Student: Which surface of the target does this nanobody cover?

Tutor: A mostly helical patch of the GmrSD restriction endonucleases N-terminal domain-containing protein from Bosea sp. RAC05, where a tryptophan lies among polar and charged side chains. Every structure and binding effect here is computed rather than measured.

Student: The target sequence is: MDVLRDVAAGKLVPASFQRPYVWRGPDVEAFWTSITKEWPIGSILIWEPDASVDVSRVGRTRLGPIEPAGEPKGIILDGQNRLATFAWSLRMPGDPMPDLSLLSEAEREVWGSKQLFVFDTHERRARFAHEDEVMGEHLIVPAGIVHDSTKLWPFIRKREKQIDISDEAITWLDHFGKAVRSAQCTTTILDRASPADALDAFRHIARVGVPMSEQDFADAMAWALEDAPAAPSL

The starting nanobody is: EVQLQASGGGLVQPGGSLRLSCAASGIISDINLTSWYRQAPGKQREVVATIDSDGRTDYQDSVEGRFTISRDMAKNTVYLQMNSLKPEDTAVYFCNAGILSRGKREYWGQGTQVTVSS

Folding the sequences together gives this model.
């Protein structure tokens, strides 16, 4: 199962001890450049805890603008900026925004003004656009939906009733749709790992990526100790 | 060019089941999306279930949980398994193939009648 499908289906949330979303416009552009060029976008670490773990205590309530309808399948331990960026890129014009008070500073700056990340078939590039541009005179498509023909096709059909769409625009767009669907996210699943093992994996990844602050480490240790019972069966 | 052959309709009692088939032939490698539509008398044609080339599915709310769309890649056939049928499901059912990379972007099969009555 493609991790991007799990994002779109609302099955993944970040671990509650992680920093908020921190990516800004250039990071979003670099992410989509890598996907469309089929370059590596880095590793993703997902924890799928066993039934004994209370997911509401270890996971956040949303990934980007997406709130799961039920209990999440997995908890993102590494790669949450990338996966949240993809989640934000799934938004369509008119989609509700999360409560602005719940957005990180970066989320408010990049996404809070109703910006979408789009494939612009007239300018032949990926870019930010205000959602009011999307239903204009040219075919402009929210970038995230190109991975899912069940979302993309109805959008194209609606637009074909409103504007003339050339075969060249569709061909250009379909090229990037194929690139997104074939994107290689190296994904590691910690299946039924204990909270302590999940923290160990996160600590290792943080050591080789963006450095963990002393406060983030202290918060993660408190999280692991709270969930590690006194019993020796860890 | 793509040809679609829909089959499997019939008369069933409420609570019964049917399986519709949509067999595709011709230049089928370009199909991005296959959908089942239905049209009841006097109503507009509406989409019921959709499956893409990667196996992603989407359902109309009124049929979710009762209908299952699936694909047999070897036979180039898309199925609609319809369970717990209700009189409201009575309609002519059509399959549709969407092709994003070609000039003609849509192909329709012949309708097959589904009637749910006691």
């Amino acid at each position: 199962m493609d991790v991007l499908r799990d994002v779109a289906a609302g099955k993944l949330v970040p671990a509650s001890f992680q920093r908020p979303y921190v990516w800004r416009g250039p990071d979003v552009e670099a992410f989509w450049t890598s996907i469309t060029k089929e370059w590596p976008i880095g590793s993703i670490l997902i924890w799928e805890p066993d039934a004994s773990v209370d997911v509401s205590r270890v996971g956040r309530t949303r990934l980007g603008p997406i709130e799961p309808a039920g209990e999440p399948k997995g908890i993102i331990l590494d790669g949450q900026n990338r996966l949240a960026t993809f989640a934000w890129s799934l938004r369509m014009p008119g989609d509700p925004m999360p409560d602005l008070s719940l957005l990180s500073e970066a989320e408010r700056e990049v996404w809070g003004s109703k910006q979408l990340f789009v494939f612009d078939t007239h300018e032949r590039r990926a870019r930010f656009a205000h959602e009011d541009e999307v239903m204009g005179e040219h075919l402009i498509v929210p970038a995230g939906i190109v991975h899912d023909s069940t979302k993309l096709w109805p959008f194209i059909r609606k637009r074909e009733k409103q504007i003339d769409i050339s075969d060249e625009a569709i061909t250009w767009l379909d090229h990037f749709g194929k690139a997104v669907r074939s994107a290689q996210c190296t994904t590691t699943i910690l299946d039924r790992a204990s909270p302590a093992d999940a923290l160990d994996a996160f600590r290792h990844i943080a050591r080789v990526g963006v450095p963990m602050s002393e406060q983030d480490f202290a918060d993660a240790m408190a999280w692991a100790l709270e969930d590690a019972p006194a019993a020796p069966s860890l | 060019e793509v040809q679609l052959q829909a089959s499997g309709g019939g008369l069933v009692q409420p609570g019964g089941s049917l399986r519709l088939s949509c067999a595709a032939s011709g230049i089928i490698s370009d199909i991005n999306l296959t959908s089942w539509y239905r049209q009841a008398p006097g109503k507009q044609r509406e989409v019921v279930a959709t499956i893409d080339s990667d196996g992603r599915t989407d359902y109309q709310d009124s049929v979710e949980g009762r209908f299952t769309i699936s694909r047999d890649m070897a036979k180039n056939t898309v199925y609609l398994q319809m369970n717990s049928l209700k009189p409201e499901d009575t309609a002519v059912y059509f399959c549709n193939a969407g092709i994003l990379s070609r000039g003609k972007r849509e192909y329709w099969g012949q309708g097959t009648q589904v009637t749910v009555s006691s």

Numbering runs sequentially along each chain, with no antibody scheme. What happens in the first round, with I to K at position 99 in CDR3?

Tutor: Predicted binding is unchanged. Both side chains only graze target W153. Binder L100 gains packing against target I170 and D174, while binder D58 loses its salt bridge to target K151. The starting design remains the running best.

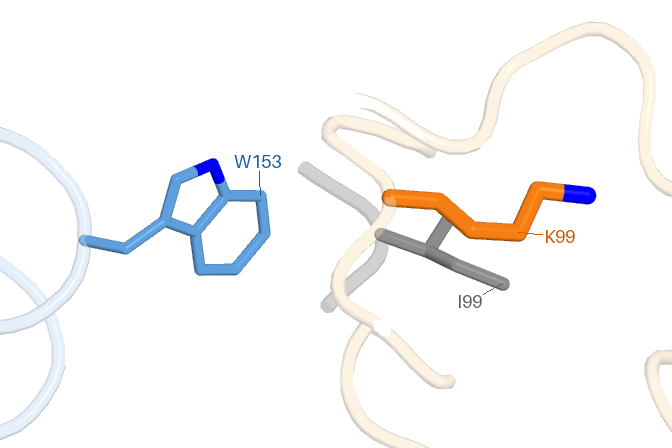
I to K at position 99 beside target W153, with the old side chain gray, the new one orange and target residues blue. These views use one predicted model apiece and draw its polar contacts as dashes; the discussion ignores those that don't recur across predictions.

Student: What about G to P at position 55, in CDR2?

Tutor: That swap is predicted to diminish binding and is dropped. The glycine only brushes target R5, and the proline variant cannot be placed reliably. Proline restricts the backbone, so it may distort the loop.

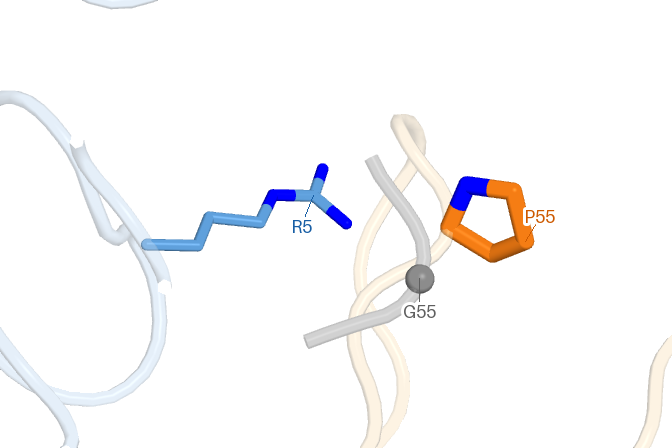
G to P at position 55, with target R5.

Student: And L to N at position 33, in CDR1?

Tutor: Predicted binding is greatly reduced, so leucine stays. It rests against target W153, whereas asparagine yields no dependable model of the complex. A polar amide is probably a poor substitute for hydrocarbon against that ring.

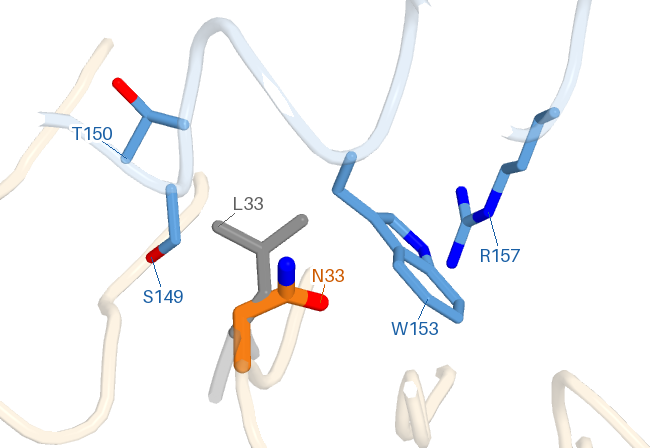
L to N at position 33, with target S149, T150, W153 and R157.

Student: How does S to T at position 101, in CDR3, fare?

Tutor: It is about level by the score and is not kept. Serine skims target I170 and D174, and the larger threonine settles against D174. Binder R56 also trades packing for a hydrogen bond at target H147, with no evident net benefit.

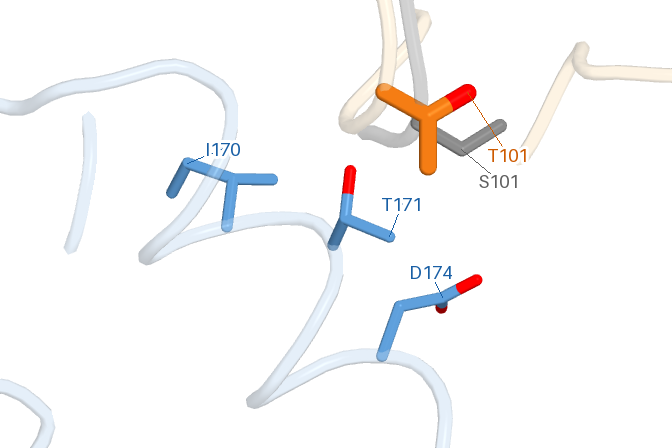
S to T at position 101, with target I170, T171 and D174.

Student: What comes of N to H at position 96, at the base of CDR3?

Tutor: Predicted binding is improved, making this the running best. Asparagine has no lasting target contact, but histidine reaches target W153. Contact between the rings plausibly outweighs the salt bridges lost from binder D58 to target K151 and from binder R105 to target D167.

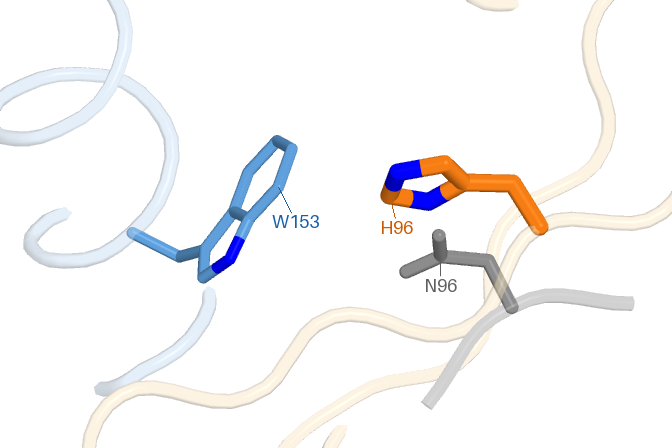
N to H at position 96, with target W153.

Student: On that background, what does D to E at position 54 in CDR2 do?

Tutor: It leaves predicted binding unchanged, so aspartate stays. Either residue hydrogen-bonds through its backbone to target R5. The longer glutamate adds a salt bridge to R5 and lies against target R181; the contacts don't explain why this brings no gain.

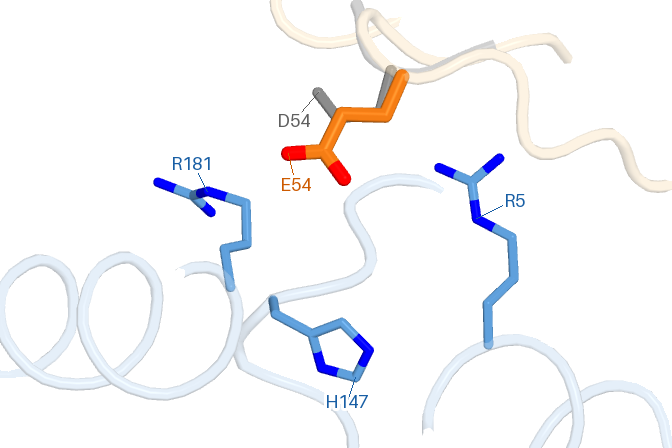
D to E at position 54, with target R5, H147 and R181.

Student: The next round combines CDR3 swaps: H to M at position 96, I to L at position 99, R to K at position 105 and E to P at position 106. What follows?

Tutor: The combination is far inferior by the score and is discarded. In the running best, binder H96 and E106 press against target W153, binder I99 and R105 graze it, and E106 pairs with target R157. The variant has no trustworthy placement. Losing the histidine ring or the glutamate's charge could matter, as could proline's rigidity, but no single swap can be blamed.

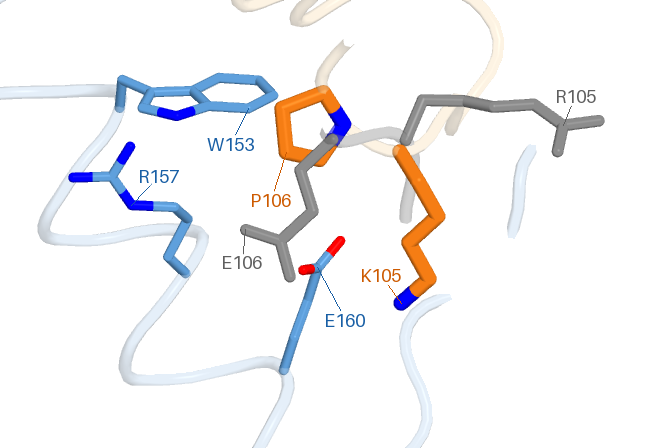
E to P at position 106 and R to K at position 105, with target W153, R157 and E160.

Student: And N to G at position 32, in CDR1?

Tutor: Predicted binding is sharply reduced, and the running best stands. Asparagine lightly touches target S149, while glycine holds no steady contact. Binder D54 loses its backbone hydrogen bond to target R5, and binder E106 its packing against target W153, though the backbone of binder G103 gains a bond to target D167. A more flexible loop may let the whole binder shift.

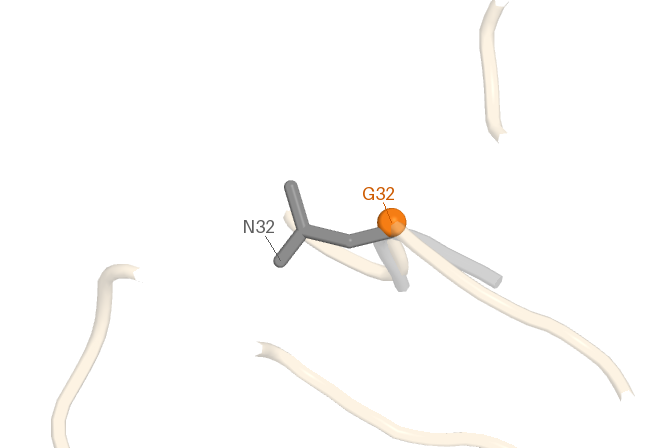
N to G at position 32, with the old binder laid onto the new pose and no target residue near enough to draw.

Student: What about T to K at position 50, in CDR2?

Tutor: This swap is predicted to boost binding and joins H96 in the running best. Threonine sits against target T150; lysine keeps that contact and adds a hydrogen bond to the T150 backbone, probably thanks to its reach. Binder L33 now also meets T150, and binder R105 lies along target R157 and E160.

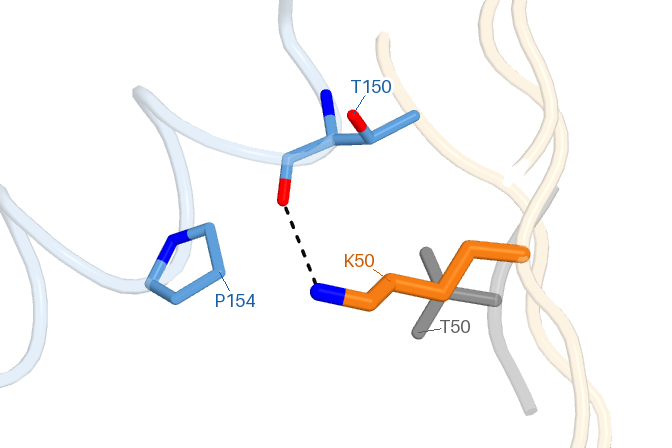
T to K at position 50, with target T150 and P154.

Student: How does I to K at position 99 fare in this setting?

Tutor: Again predicted binding is unchanged, and isoleucine stays. Both residues now hydrogen-bond to target W153 through their own backbone, which may be why the side chain matters little.

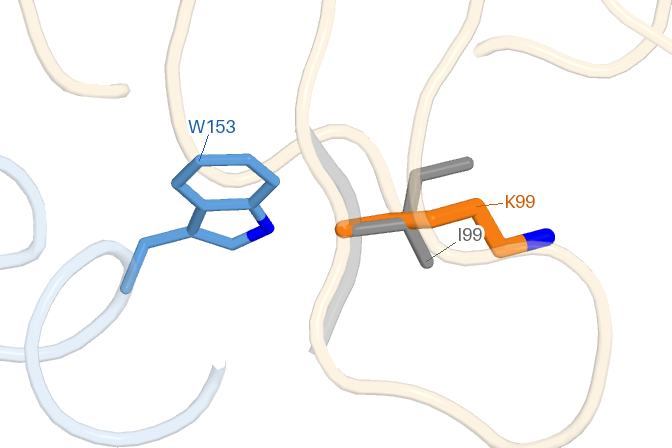
I to K at position 99, with target W153.

Student: Now take N to D at position 32, G to D at position 55, S to R at position 101 and R to K at position 105, spanning all three CDRs. What results?

Tutor: The set is superior by the score, and all four enter the running best. Where binder N32 only brushes target S149, D32 hydrogen-bonds to target S149 and W153 and forms a salt bridge with target R181, despite the like charge of target D174 nearby. Binder D55 has no steady contact, and binder R101 just reaches D174. Binder K105 merely grazes W153, giving up arginine's contacts, including a salt bridge to target E160.

Elsewhere, binder Y37 and S53 gain hydrogen bonds to target R157 and R181 respectively, while binder H96 and I99 lose their hold on W153. The network around D32 is a plausible source of the gain, but no variant isolates it.

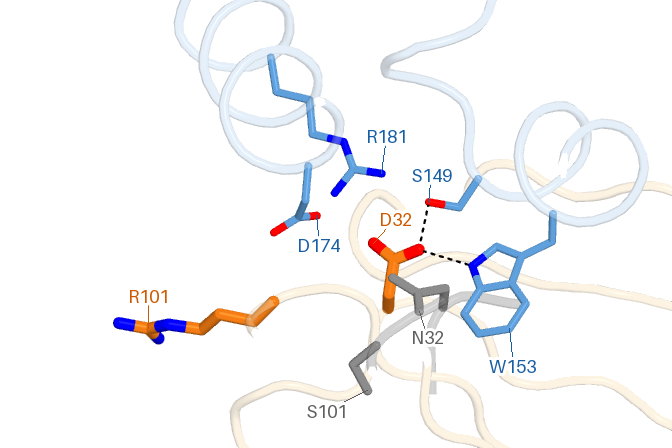
N to D at position 32 and S to R at position 101, with target S149, W153, D174 and R181.

Student: What does E to Y at position 106, in CDR3, do?

Tutor: It is predicted to diminish binding greatly, so glutamate stays. Tyrosine still lies against target W153 but, being neutral, cannot keep the salt bridge to target R157. Binder D32 also loses its links to target S149, W153 and R181, suggesting the disturbance spreads.

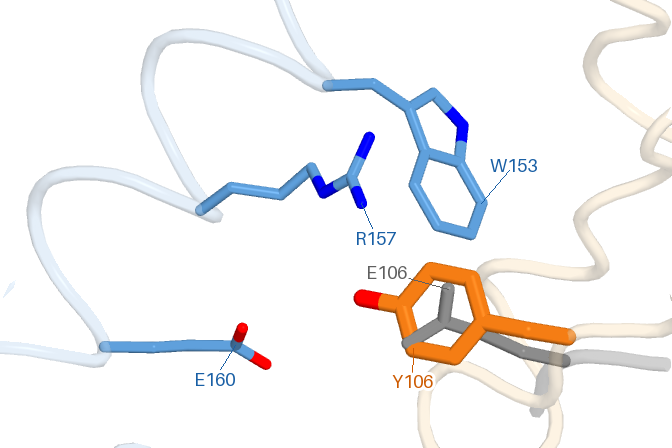
E to Y at position 106, with target W153, R157 and E160.

Student: And G to S at position 98, also in CDR3?

Tutor: The variant is far inferior by the score and is set aside. Glycine makes glancing contact with target W153, and with serine the complex cannot be modelled confidently. Space may be tight, or the loop may need glycine's backbone freedom.

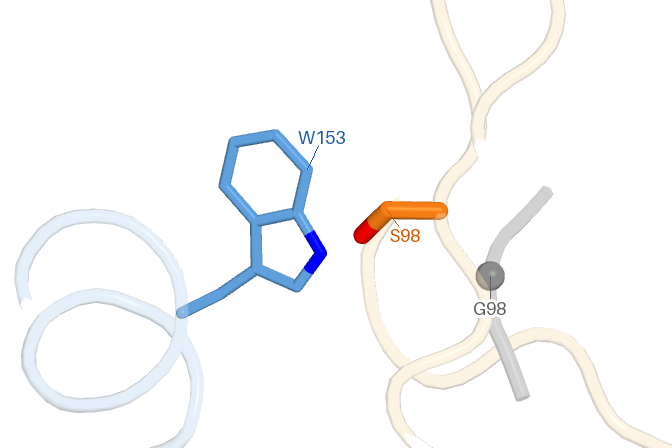
G to S at position 98, with target W153.

Student: What about G to L at position 98?

Tutor: Predicted binding is reduced, so glycine remains. Leucine makes fuller contact with target W153, but binder D32 loses its hydrogen bonds to target S149 and W153, and binder D52 its bond to the S149 backbone. Size alone cannot explain this position, since the smaller serine fares worse. Perhaps either side chain disturbs the fit, and leucine's packing partly compensates.

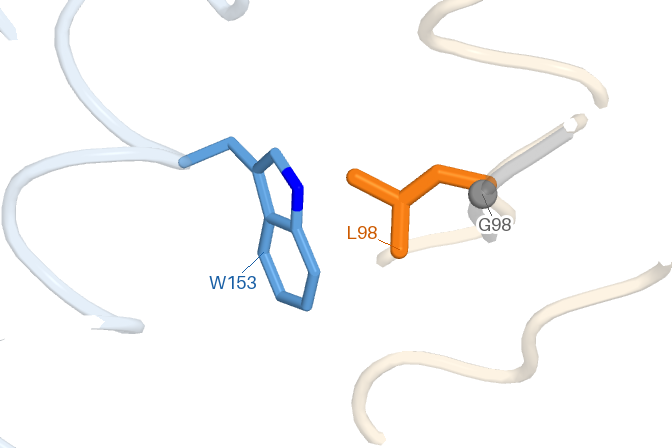
G to L at position 98, with target W153.

Student: Which design is best overall?

Tutor: The one carrying D32, K50, D55, H96, R101 and K105. Its predicted binding is greatly improved over the start, and its interface is modelled with confidence.

Its sequence is: EVQLQASGGGLVQPGGSLRLSCAASGIISDIDLTSWYRQAPGKQREVVAKIDSDDRTDYQDSVEGRFTISRDMAKNTVYLQMNSLKPEDTAVYFCHAGILRRGKKEYWGQGTQVTVSS

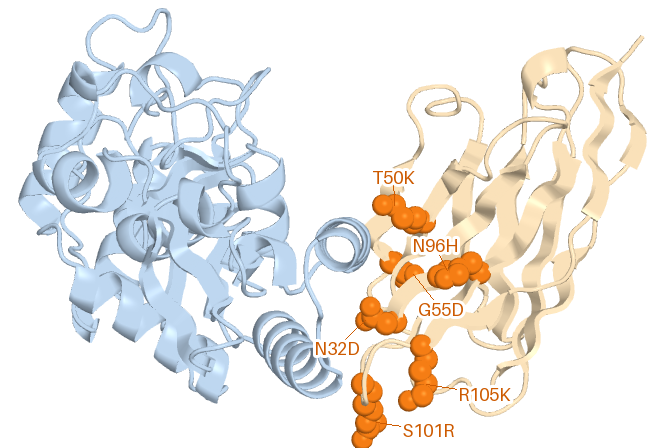
The whole final complex, with the target pale blue, the binder pale orange and side chains that differ from the start as orange spheres.

Student: So what does this target want from a binder?

Tutor: The predictions favor nonpolar packing around target W153, surrounded by matched charges and hydrogen bonds. Binder L33 and L100 supply packing. Binder E106 and K104 also flank the ring while pairing with target R157 and E160 respectively, though positions 100 and 104 are never varied.

They favor histidine at binder position 96, which ends up hydrogen-bonded to target R157, and a long hydrogen-bond donor at position 50 to reach the backbone of target T150. Short acidic side chains at binder positions 32 and 52 engage target S149 and R181, although support for D32 comes from a combined round and D52 is never swapped.

They disfavor asparagine in place of binder L33, glycine at 32, proline at 55, losing the negative charge at 106, and serine or leucine in place of G98. Added contact alone, as at binder positions 54 and 101, need not improve predicted binding.